An exposed β-strand poses an awkward chemical problem for a binder, because its backbone and polar side chains are already well served by water, and each hydrogen bond given up on binding needs replacing. The site considered here, on an HMA domain-containing protein from Staphylococcus, sets such a strand beside a helix bearing both charged and nonpolar residues. The binder is a nanobody of 126 residues.

The target sequence is: METGYVKVTQLTTEVQQQQLSERLLRLIGVVSVDIDMTTQTLALTYDTPANLNTIEKEIYDAGFPVIQSYKGV

The starting nanobody is: QVQLVESGGGLVQAGGSLRLSCAASGRPVSSITVGWYRQAPGKQRELVAAISTDGTADYGDFVKGRFTISRGNAKNTVYLQMNSLSVEDTAVYYCAAMSGLVRNRFIGIEPVYRYWGQGTQVTVSS

All structures and effects on binding are computed from modelled interfaces, and none is measured. Numbering runs sequentially along each chain and follows no antibody scheme.

The starting design uses its third complementarity-determining loop, CDR3, to pair with the backbone of target Val31 and Val33 and to reach the helix around target Leu25. Each candidate carries one substitution in this loop and is compared with the incumbent, the best design so far.

The first candidate changes Val102, which rests against target Ser32, to Phe. It is predicted to underperform the incumbent by a wide margin. No reliable bound arrangement emerges, but a plausible reason is that an aromatic ring cannot fit where the two backbones run so close together.

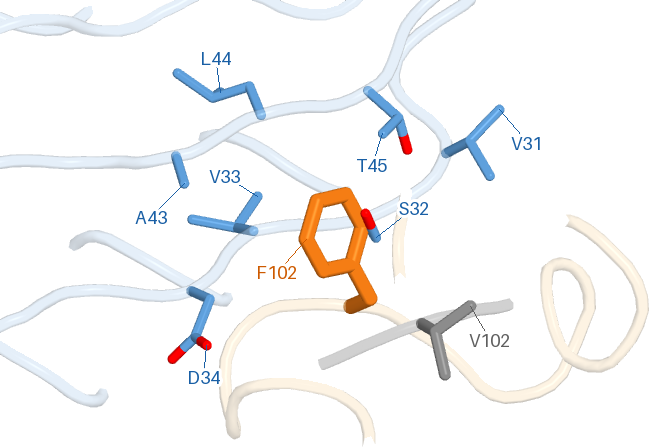
Val102 to Phe is laid onto the earlier design's pose, with the old side chain gray, the new one orange and target residues, including Val31, Ser32 and Val33, blue. Only one of the repeated predictions is pictured each time, with dashes for its possible hydrogen bonds; the description keeps to bonds found in a majority of the models.

Arg114 to His replaces a side chain lying against target Asp34 and Ala43. Our model estimates that this diminishes binding. The new contacts are uncertain, although a shorter, mostly neutral histidine would presumably complement the aspartate less well.

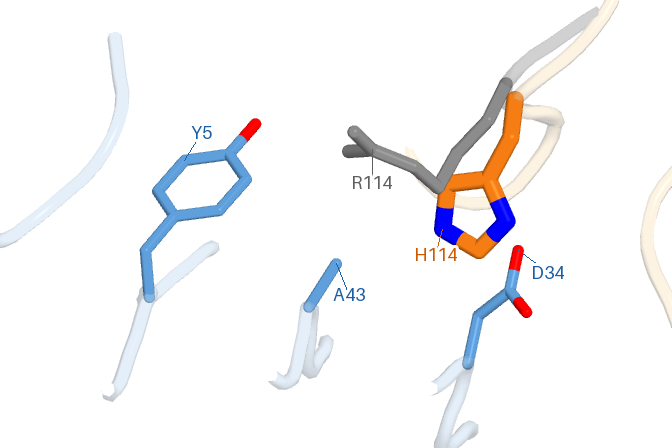
Arg114 to His is overlaid on the earlier pose beside target Tyr5, Asp34 and Ala43.

Tyr115 to Lys alters a residue that only grazes target Asp34. Predicted binding goes down sharply, and the complex cannot be modelled with confidence. So slight a contact does not explain the loss; the tyrosine may instead support the loop's own shape.

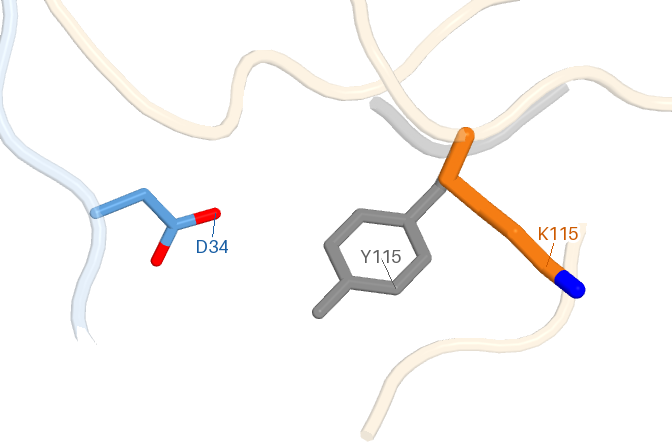
Tyr115 to Lys is overlaid on the earlier pose near target Asp34.

Binder Phe106 lies against target Met1 and Val31. Once it is changed to Tyr, the nanobody is expected to grip about as tightly as the incumbent does. The ring keeps its contact with Val31, though not with Met1, suggesting that a hydroxyl is tolerated but adds little. Phe106 is retained.

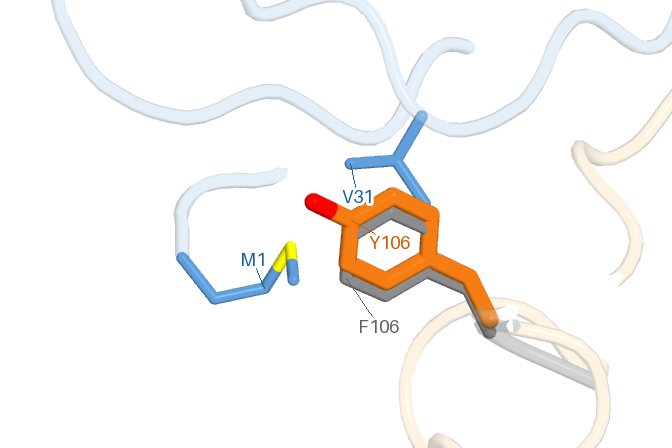
Phe106 to Tyr is shown with target Met1 and Val31.

Arg103 to Tyr affects a residue that hydrogen-bonds to the backbone of target Leu25 and Val30, leans on Leu25, and pairs its own backbone with Val31. The substitution yields a looser predicted binder, with no dependable placement on the target. Tyrosine probably cannot reproduce the way a flexible arginine donates hydrogen bonds to several carbonyls at once.

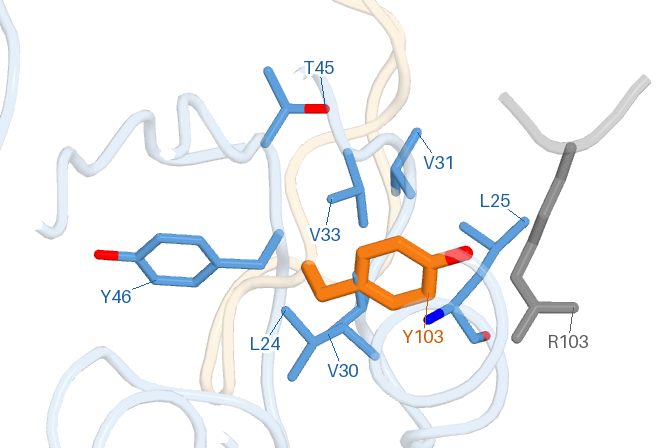
Arg103 to Tyr is overlaid on the earlier pose near target Leu25, Val30 and Val31.

Leu101 to Glu changes the side chain nestled against Ser21, Glu22 and Leu25 of the target helix, at a position whose backbone pairs with target Val33. In the prediction, this candidate falls far short of the incumbent. Its geometry is unresolved, but a carboxylate here would likely be costly to bury and repelled by Glu22.

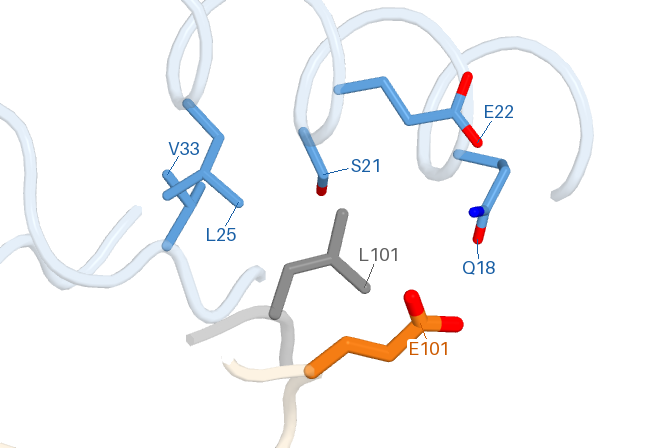
Leu101 to Glu is overlaid on the earlier pose among target Ser21, Glu22, Leu25 and Val33.

Val112 to Asn puts an amide where valine meets target Ser32 and Thr45. The model estimates that binding weakens, and it offers no trustworthy structure. A small nonpolar group may suit this face of the sheet better than one that needs hydrogen-bond partners.

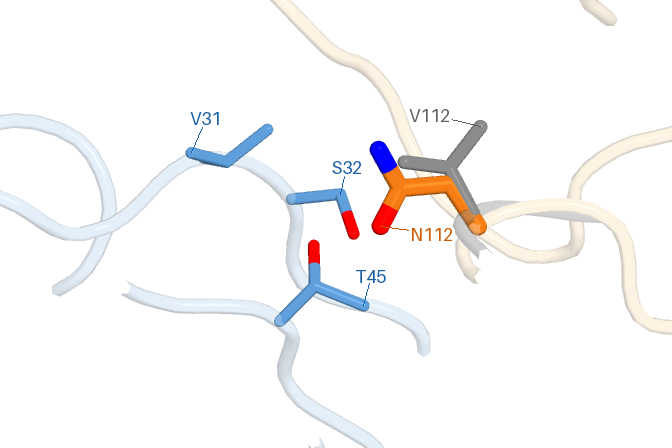
Val112 to Asn is overlaid on the earlier pose beside target Val31, Ser32 and Thr45.

Gly100 to Ile adds a branched side chain where the binder's backbone hydrogen-bonds to target Asp34. Computed binding drops steeply. With no settled pose to inspect, one can only infer that isoleucine crowds the interface or disfavors a backbone conformation open to glycine.

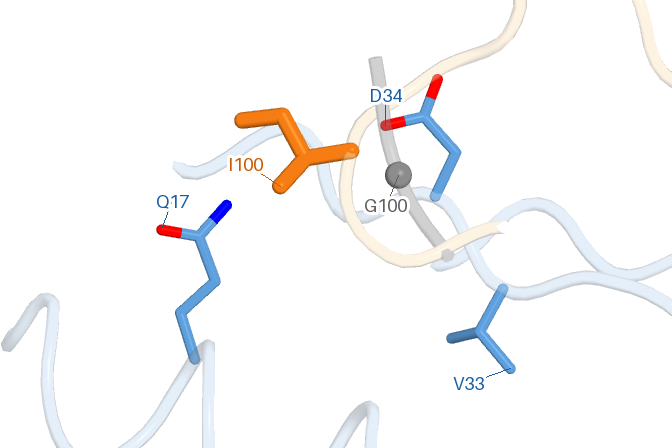
Gly100 to Ile is overlaid on the earlier pose near target Gln17, Val33 and Asp34.

In the starting design, still the incumbent, Met98 contacts target Ser32 and Asp34. Once it is changed to His, the binder is expected to hold the target more tightly. Histidine keeps both contacts and adds a hydrogen bond to Ser32, plausibly a better match for this polar patch. Elsewhere, binder Arg103 gains a hydrogen bond to the backbone of target Leu27 and packing against Val31, while binder Gly100 loses its bond to Asp34 and binder Val112 eases away from Ser32 and Thr45. The benefit may therefore reflect a resettling of the whole loop. His98 is carried forward.

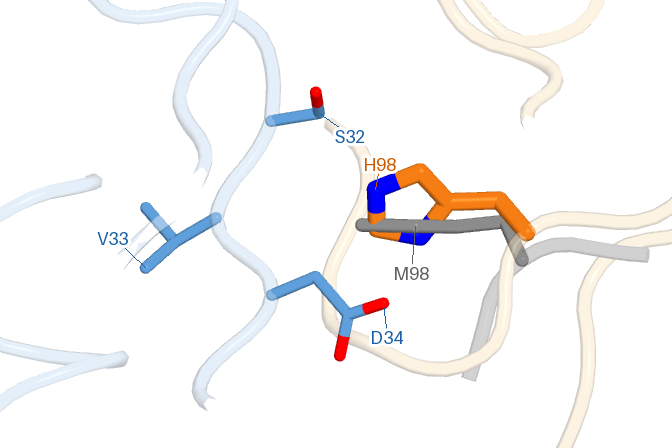
Met98 to His is shown with target Ser32, Val33 and Asp34.

Val112 to Thr swaps a methyl for a hydroxyl on a residue that now only brushes target Val31, Ser32 and Thr45. This yields a much looser predicted binder, whose position on the target is uncertain. Such faint contacts do not account for the effect, but since the two residues are nearly the same shape, polarity is the likelier cause.

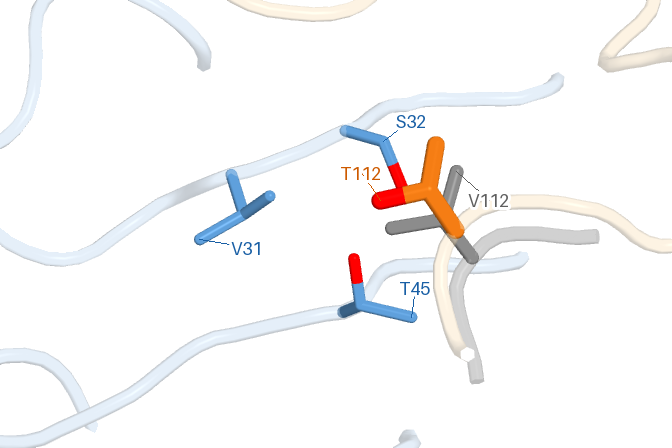
Val112 to Thr is shown with target Val31, Ser32 and Thr45.

Arg114 to Glu reverses the charge of a residue that, in this incumbent, lightly touches target Tyr5, Asp34 and Ala43. The candidate is predicted to underperform badly. Its contacts cannot be assigned, though repulsion between the new carboxylate and Asp34 is a reasonable inference.

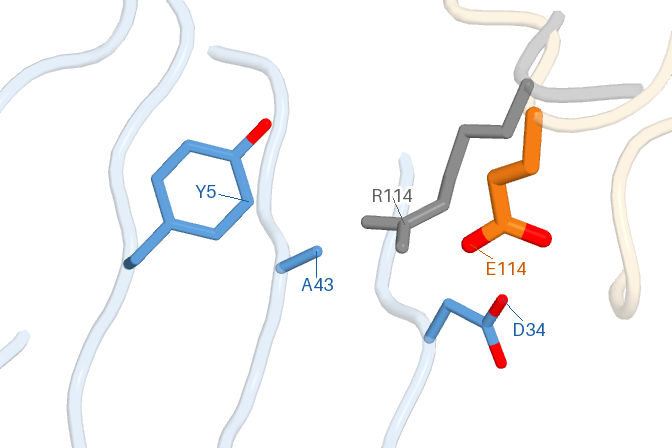
Arg114 to Glu is overlaid on the earlier pose beside target Tyr5, Asp34 and Ala43.

Ile109 to Val trims one carbon from a side chain resting on target Met1. Our model estimates that this boosts binding. Valine still rests on Met1, so the contacts leave the gain unexplained; perhaps the smaller group lets the loop sit more comfortably. Val109 joins His98 in the incumbent.

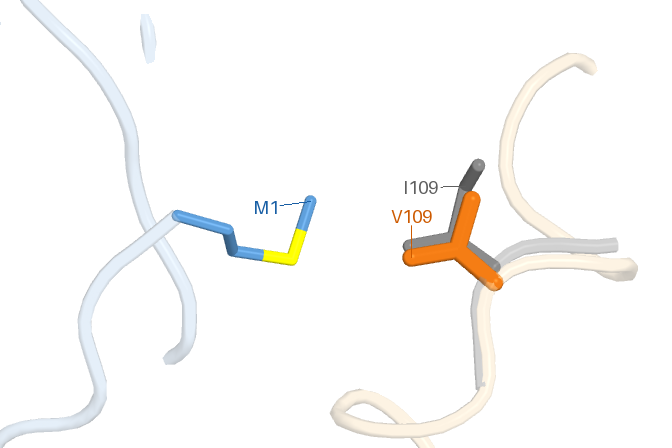
Ile109 to Val is shown with target Met1.

Arg114 to Asn replaces a residue that now forms a salt bridge with target Asp34 and lies against Ala43. Predicted binding falls a long way. Asparagine makes no persistent contact with the target, and binder Arg103 also loses its packing against target Leu25 and Val31. Taken with the His and Glu candidates, this suggests that position 114 needs both reach and positive charge.

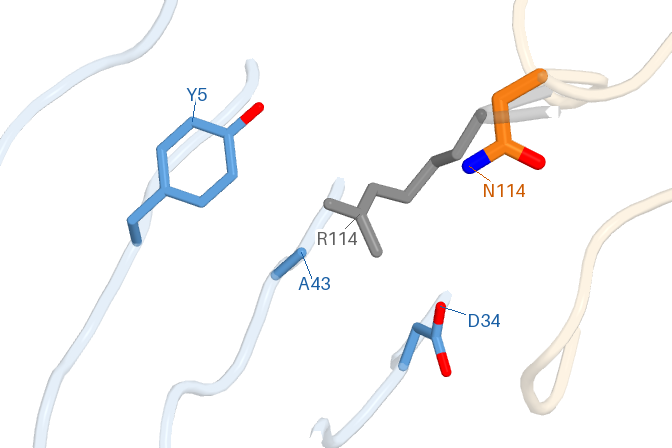
Arg114 to Asn is shown with target Tyr5, Asp34 and Ala43.

Binder Val112 makes only glancing contact with target Met1, Val31, Ser32 and Thr45. Once it is changed to His, the nanobody is expected to grip far more loosely than the incumbent. Histidine does pack against Ser32 and Thr45, so closer contact need not mean better predicted binding. Asn, Thr and His are all more polar than valine, whose hydrophobicity may help to organize the loop.

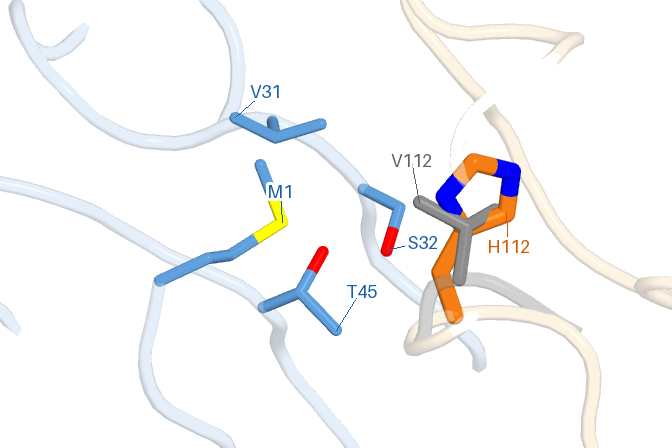
Val112 to His is shown with target Met1, Val31, Ser32 and Thr45.

Leu101 to Thr shortens the residue that meets target Ser21, Glu22 and Leu25 and shares a backbone hydrogen bond with Val33. It yields a far weaker binder in the prediction, without a well-defined complex. Threonine is uncharged, so the fault it shares with glutamate is probably the loss of leucine's nonpolar bulk against the helix.

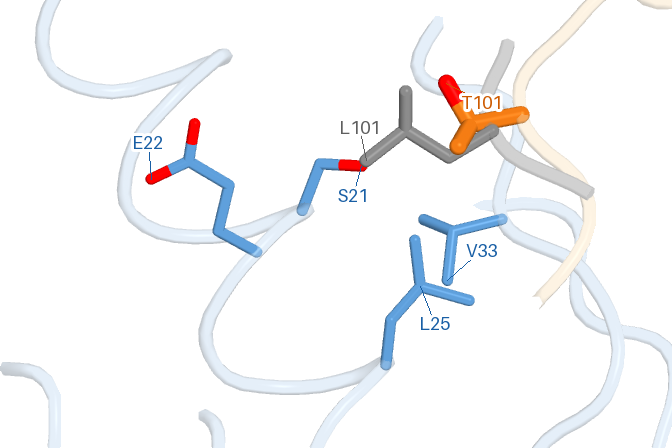
Leu101 to Thr is shown with target Ser21, Glu22, Leu25 and Val33.

Ser99 to Thr adds a methyl group to a residue that hydrogen-bonds to target Asp34. This candidate is predicted to outperform the incumbent. The hydrogen bond persists, while binder Val109 loses its contact with target Met1. The contacts offer no clear explanation, although β-branching may steady the loop with the hydroxyl in place. Thr99 is kept.

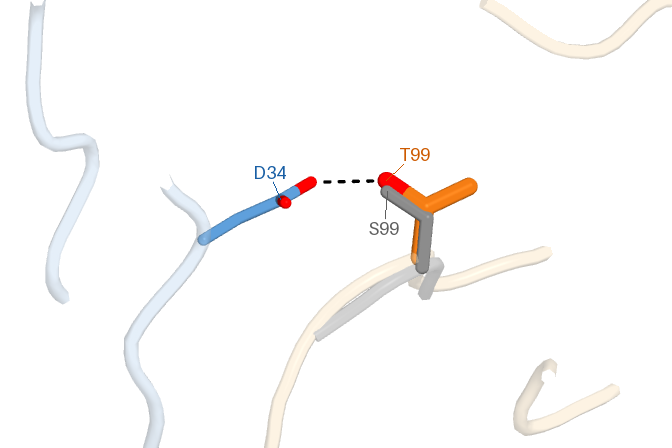
Ser99 to Thr is shown with target Asp34.

The best design overall combines Met98 to His, Ser99 to Thr and Ile109 to Val. Its predicted binding is far better than that of the start, though confidence in the modelled interface is only moderate.

Its sequence is: QVQLVESGGGLVQAGGSLRLSCAASGRPVSSITVGWYRQAPGKQRELVAAISTDGTADYGDFVKGRFTISRGNAKNTVYLQMNSLSVEDTAVYYCAAHTGLVRNRFIGVEPVYRYWGQGTQVTVSS

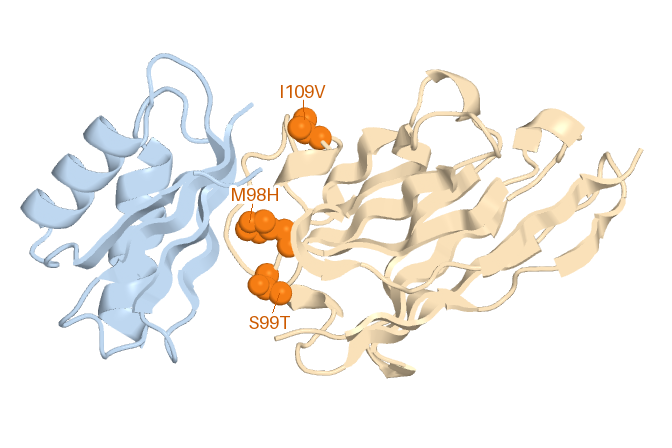
The whole final complex shows the target in pale blue and the binder in pale orange, with binder His98, Thr99 and Val109 as orange spheres.

For this target, the predictions favor a loop that pairs its backbone with the strand, through binder positions 101 and 103, and matches the chemistry on either side. Toward the helix, they favor a nonpolar leucine at 101 and an arginine at 103 that can bond to the backbone of target Leu25, Leu27 and Val30. Around target Ser32 and Asp34, they favor hydrogen-bonding side chains, histidine at 98 and threonine at 99, together with a long, positive arginine at 114. Valine suits 102, 109 and 112, and either Phe or Tyr serves at 106.

The predictions disfavor added bulk at 100 and 102, polar side chains at 101 and 112, and the tested replacements for either arginine. They also counsel care with binder Val112 and Tyr115, where a residue that makes little contact with the target can still be costly to change.